Interviewer: The target is a bacterial Cro/CI family transcriptional regulator: MNEIVRSRLGELLSQRAISKGLGITPQAVNQWFSKSVIPPRFVLQLCELTGWKVIPHEIRPDLYPSTDDGLPETLRGTSHAEQSEV

The starting binder is a nanobody, numbered sequentially along its chain: QVQLVESGGGLVQAGGSLRLSCAASGRTNGILAVGWFRQAPGKEREFVAVVNLFIESTDYAHSVKGRFTISRDNAKNTVYLQMNSLKPEDTAVYYCAVRNLNGGSGRFAYWGQGTQVTVSS

How does it sit?

Designer: Every structure and binding effect here is computed, not observed. From CDR2, Phe54 and Ile55 lie against largely nonpolar target patches. CDR3's backbone hydrogen-bonds to target Glu48, while binder Arg99 reaches the target's tail.

Interviewer: The first mutant has F54L, T58I and G103F. Phe54 rests on target Ala17, Gly21 and Leu49, Thr58 grazes Val86, and Gly103's backbone bonds to Glu48. Does it become less sticky?

Designer: Yes, less sticky by prediction, with no reliable pose. Losing the flat ring against tiny target residues may contribute.

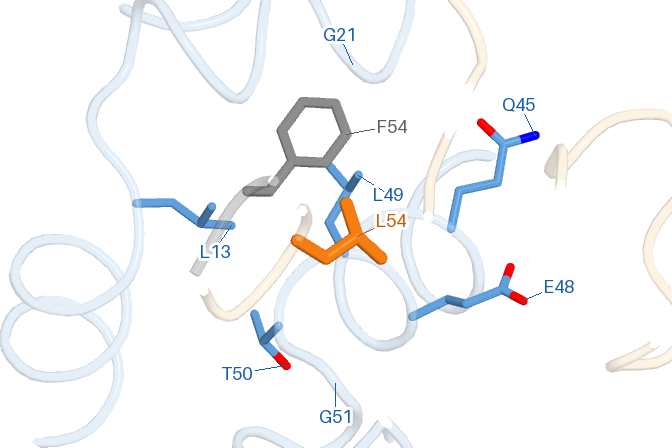
F54L overlaid on the earlier pose near target Gly21 and Leu49, with the old side chain gray, the new orange and target residues blue. Dashes in these pictures mark polar contacts in a single prediction; the text counts only contacts that most of the models share.

Interviewer: Could F54Y, S57T and R99F tighten the hold? Ser57 brushes target Val86; Arg99 pairs with Glu85 and bonds to Val86's backbone.

Designer: No, the predicted hold is looser and the placement uncertain. Phenylalanine cannot replace arginine's polar bonds, one possible cause.

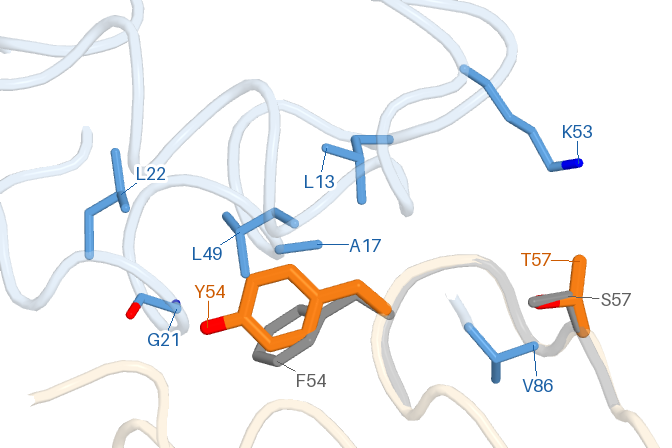
F54Y and S57T overlaid on the earlier pose near target Ala17, Leu49 and Val86.

Interviewer: Gly104's backbone bonds to target Glu48, and Ala109 has no lasting contact. Do G104L and A109S make a weaker or stronger partner?

Designer: Stronger, the modelling suggests, so this becomes the working design. Leu104 only skims target Glu48 and Trp52, and Ser109 stays clear, leaving the gain unexplained.

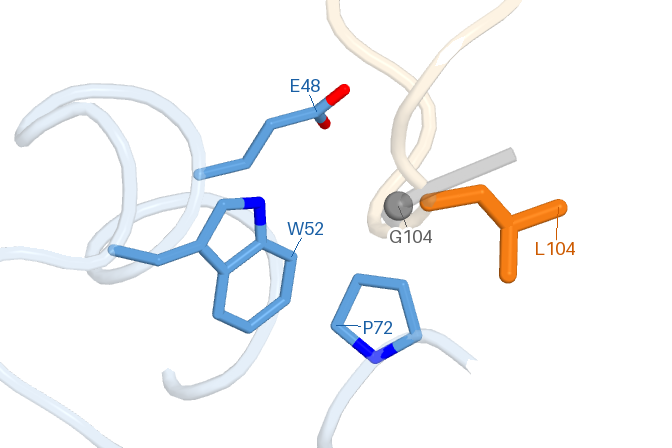
G104L beside target Glu48 and Trp52.

Interviewer: Leu32 in CDR1 meets target Glu48 and Leu49. Ile55 sits on Leu12, Leu13, Thr50 and Lys53. Are L32D, F54W and I55L predicted to give a better binder?

Designer: No, predicted far worse, without a dependable pose. Aspartate beside target Glu48 could be repelled, though the other edits may also hurt.

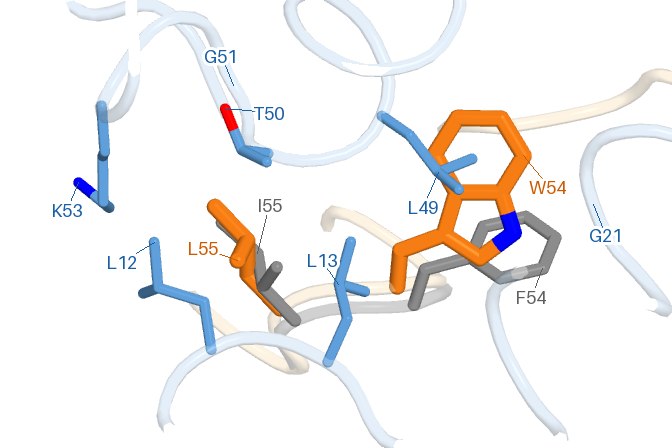
I55L and F54W overlaid on the earlier pose near target Leu13 and Leu49.

Interviewer: Do S57D, L101Y and S105G disrupt association? Ser57 grazes target Val86, Leu101 contacts Gln45, Glu48 and Leu49, and Ser105 meets Pro72.

Designer: Yes, predicted association is severely disrupted, and no clear pose emerges. Tyrosine may be too bulky against that helix.

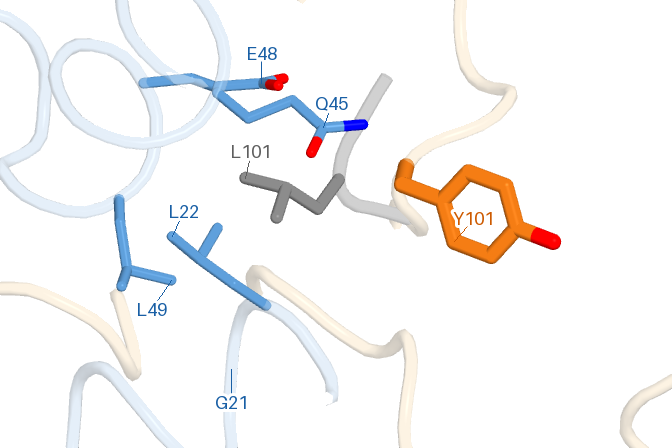
L101Y overlaid on the earlier pose near target Gln45 and Leu49.

Interviewer: With V51I, where valine brushes target Val86, and L101T on that same helix, is the complex more or less stable?

Designer: Less stable, as computed, with the placement unresolved. Threonine's hydroxyl may suit target Leu49 poorly.

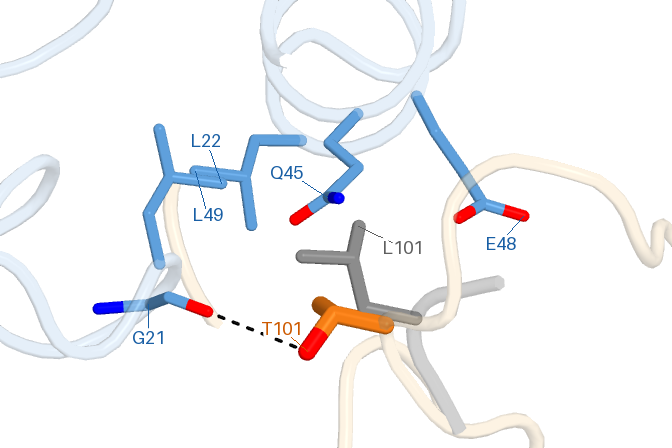
L101T beside target Gln45 and Leu49.

Interviewer: Asn102 and Gly103 bond through their backbones to target Glu48; Gly106 makes no steady contact. Do N102G, G103L and G106L reduce stickiness?

Designer: No, it is predicted to be much stickier, and all three edits carry forward. Both backbone bonds survive. Leu106 reaches target Leu75 and Glu85, while Leu104 settles onto Leu44, Glu48 and Trp52. Burying more nonpolar surface probably helps.

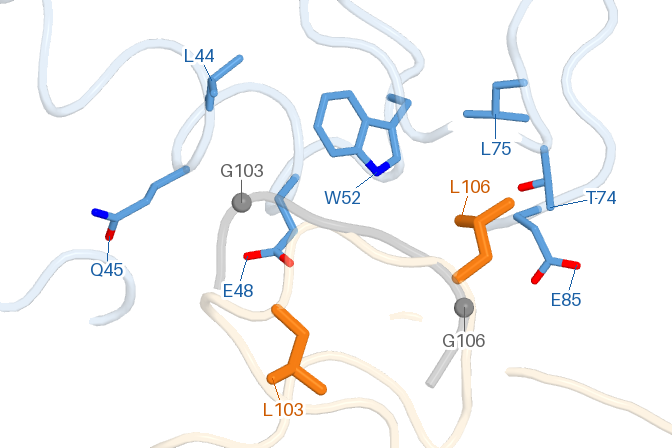
G106L and G103L near target Glu48, Leu75 and Glu85.

Interviewer: Val50 and Asp59 both lean on target Val86. Could V50Y and D59M tighten the hold?

Designer: No, the modelled hold is far looser. Tyr50 loses contact and Met59 merely grazes target Ala81. Binder Asn52 leaves Val86, and Leu106 leaves Glu85. The larger side chains may displace the tail.

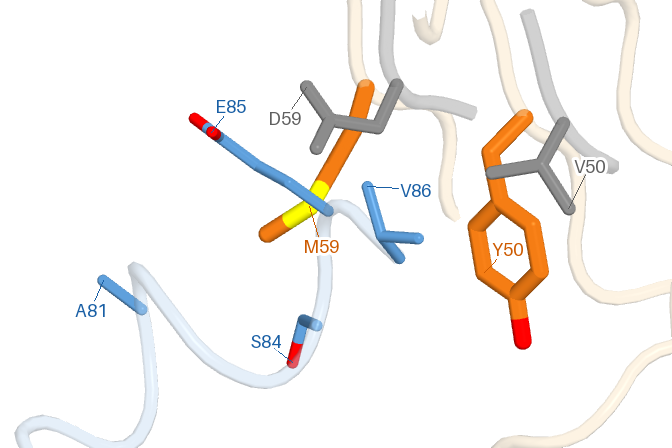
V50Y and D59M near target Ala81 and Val86.

Interviewer: Asn100 skims target Glu48, and Leu101 now touches Gly21 and Leu49. Weaker or stronger with N100L and L101V?

Designer: Stronger, by prediction, making this the working design. Leu100 still skims target Glu48, Val101 keeps Leu49, and Leu104 gains Gln45. A compact nonpolar valine may let the loop seat closer, though neither edit is isolated.

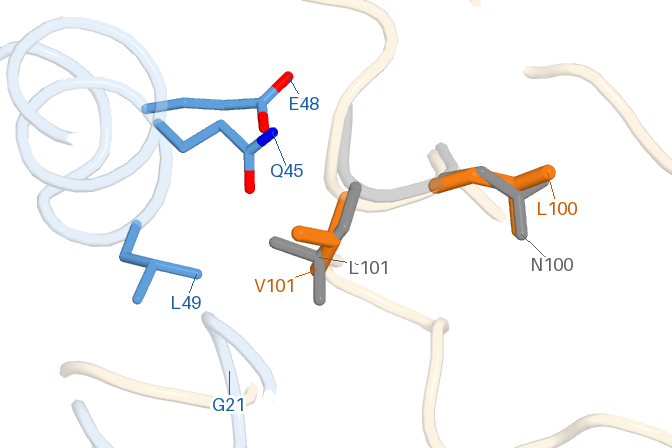
L101V and N100L near target Glu48 and Leu49.

Interviewer: Is a mutant with F54Y, I55F and T58S predicted better? Those edits change both CDR2 packing residues and the threonine grazing target Val86.

Designer: No, predicted far worse, with no trustworthy pose. The patches under CDR2 may not accommodate larger groups.

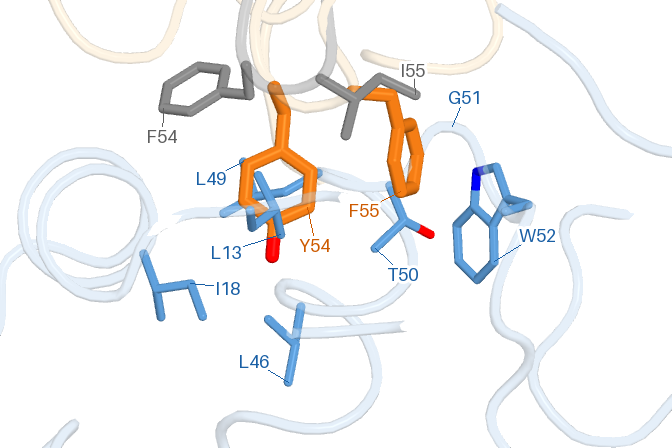
F54Y and I55F overlaid on the earlier pose near target Leu13 and Leu49.

Interviewer: Ser57 brushes target Lys53 and Val86; Gly102's backbone bonds to Glu48. Do S57P and G102L disrupt association?

Designer: Yes, heavily, in the prediction, and the pose is undetermined. Proline could strain CDR2, or leucine could hinder a turn that glycine and asparagine both allow.

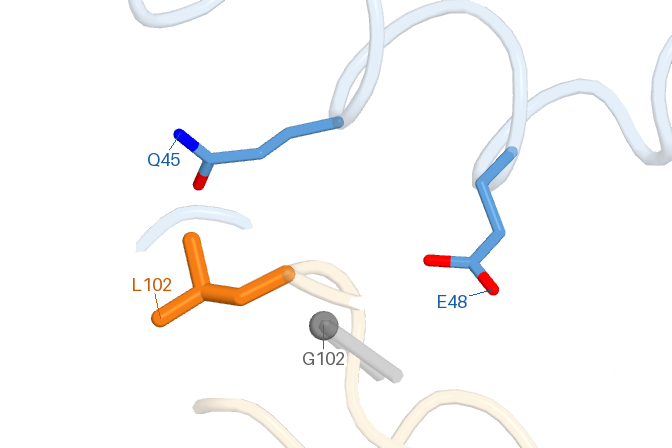
G102L beside target Gln45 and Glu48.

Interviewer: Asn52 bonds to target Leu49's backbone and touches Val86. Leu104 covers Leu44, Gln45, Glu48 and Trp52. More or less stable with N52Q and L104R?

Designer: Much less stable, as modelled. Gln52 only grazes target Gly51. Arg104 keeps a backbone bond to Glu48 but packs against Leu44 alone, and Arg99 loses its Val86 bond. Glutamine may be too long, and arginine too polar.

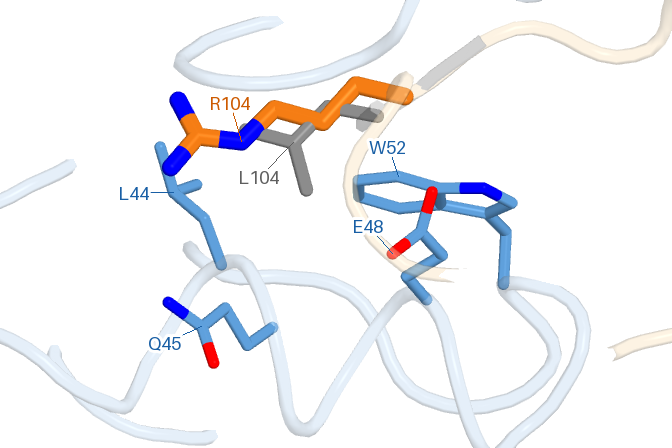
L104R near target Leu44 and Trp52.

Interviewer: Do S57Q, L104F and S105R make it less sticky? Besides that leucine, they replace Ser57, brushing target Lys53 and Val86, and Ser105, brushing Glu48.

Designer: Yes, far less sticky by prediction. Yet Gln57 hydrogen-bonds to target Lys53, Phe104 keeps leucine's partners, and Arg105 skims Glu48 and Pro72. The contacts don't explain the drop.

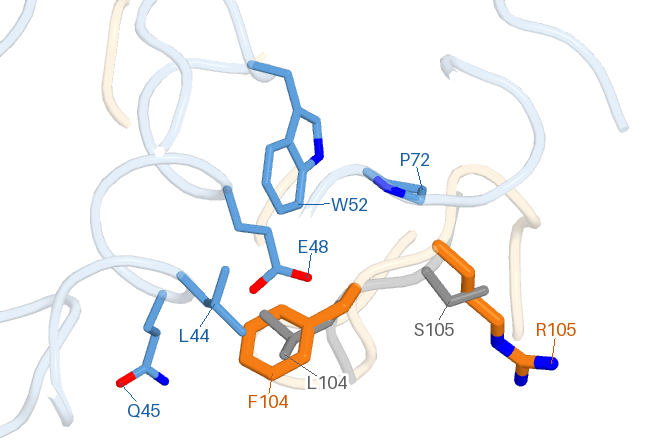
L104F and S105R near target Glu48, Trp52 and Pro72.

Interviewer: Could I55F and L100V tighten the hold? Ile55 occupies the patch around target Leu12 and Leu13; Leu100 grazes Glu48.

Designer: No, a much looser hold is predicted, with no settled pose. I55F appears in both this loss and an earlier one, suggesting the ring fits badly.

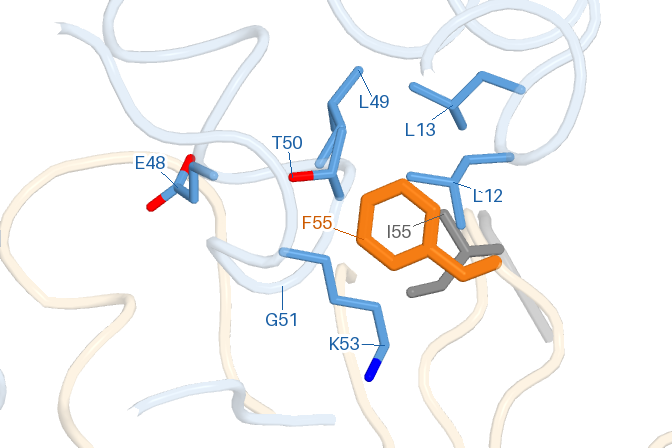
I55F overlaid on the earlier pose near target Leu12 and Leu13.

Interviewer: L32A and I55V shrink the residues on target Glu48 and Leu49 and on that patch. Weaker or stronger?

Designer: Far weaker, the modelling says. Ala32 loses contact and Val55 no longer reaches target Lys53. Binder Val50 and Asn52 release Val86, and Asn52's backbone partner, target Leu49, is lost too. Shorter side chains probably leave gaps.

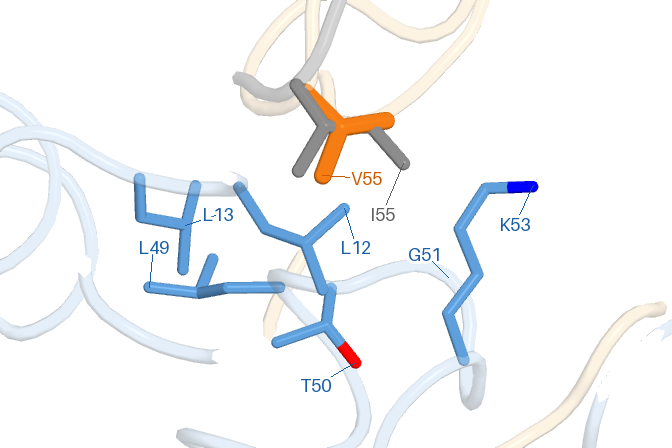
I55V near target Leu13 and Lys53.

Interviewer: Leu32 and Val101 both touch target Leu49; Leu106 meets Leu75 and Glu85. Are L32N, V101L and L106G predicted better?

Designer: No, predicted far worse, and the pose shifts. Asn32 bonds to target Leu49's backbone, Leu101 packs against Leu49, Gly106 bonds to Ser84, and Arg99 pairs with Glu82. But CDR2 loses target Ala17 and Val86. The new polar bonds seemingly cannot repay the lost packing.

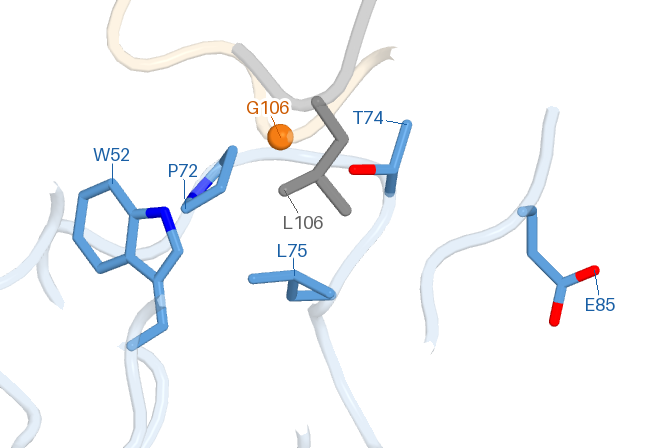
L106G near target Leu75 and Glu85.

Interviewer: Do I55L and L106W, replacing the residues on target Leu13 and Leu75 respectively, disrupt association?

Designer: Yes, predicted association suffers greatly, with no credible pose. Leucine branches differently from isoleucine, and tryptophan may crowd its site; either could be responsible.

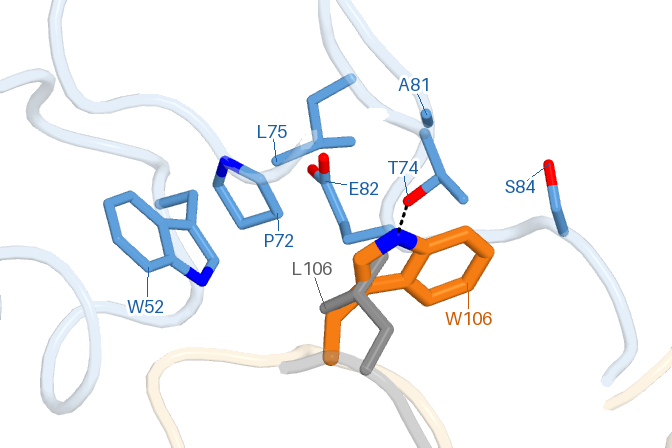
L106W near target Trp52 and Leu75.

Interviewer: Leu103's backbone bonds to target Glu48, and Leu106 packs against Leu75 and Glu85. More or less stable with L103Y and L106K?

Designer: Far less stable, as computed. Tyr103 loses the bond, Lys106 trades target Leu75 for Thr74, and Leu104 loses Gln45. Arg99's restored salt bridge to Glu85 apparently cannot compensate.

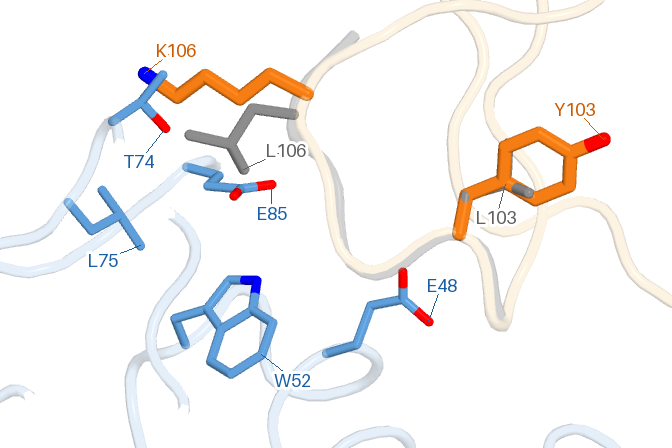
L106K and L103Y near target Glu48, Thr74 and Leu75.

Interviewer: Which design comes out best?

Designer: The one carrying N100L, L101V, N102G, G103L, G104L, G106L and A109S, predicted to bind far better than the start, with a confidently modelled interface: QVQLVESGGGLVQAGGSLRLSCAASGRTNGILAVGWFRQAPGKEREFVAVVNLFIESTDYAHSVKGRFTISRDNAKNTVYLQMNSLKPEDTAVYYCAVRLVGLLSLRFSYWGQGTQVTVSS

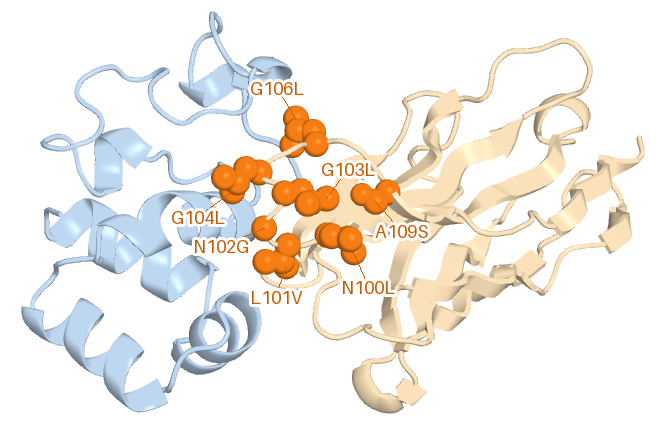
The final complex, with the target pale blue, the binder pale orange and changed side chains as orange spheres.

Interviewer: What does this target want from a binder?

Designer: The predictions favor a CDR3 whose backbone at 102 to 104 hydrogen-bonds to target Glu48, with compact valine at 101 against Leu49. They favor leucine at 104 over target Leu44 and Trp52, and at 106 against Leu75.

They also favor keeping the binder's Leu32, Phe54 and Ile55 for nonpolar packing, Asn52 for its bond to target Leu49, and Val50, Asp59 and Arg99 around target Val86. Mutants with charge at 32, 104 or 106, extra bulk at 50 or 101, or any tried replacement at 54 or 55 fare worse, although every edit comes with others, so individual blame remains an inference.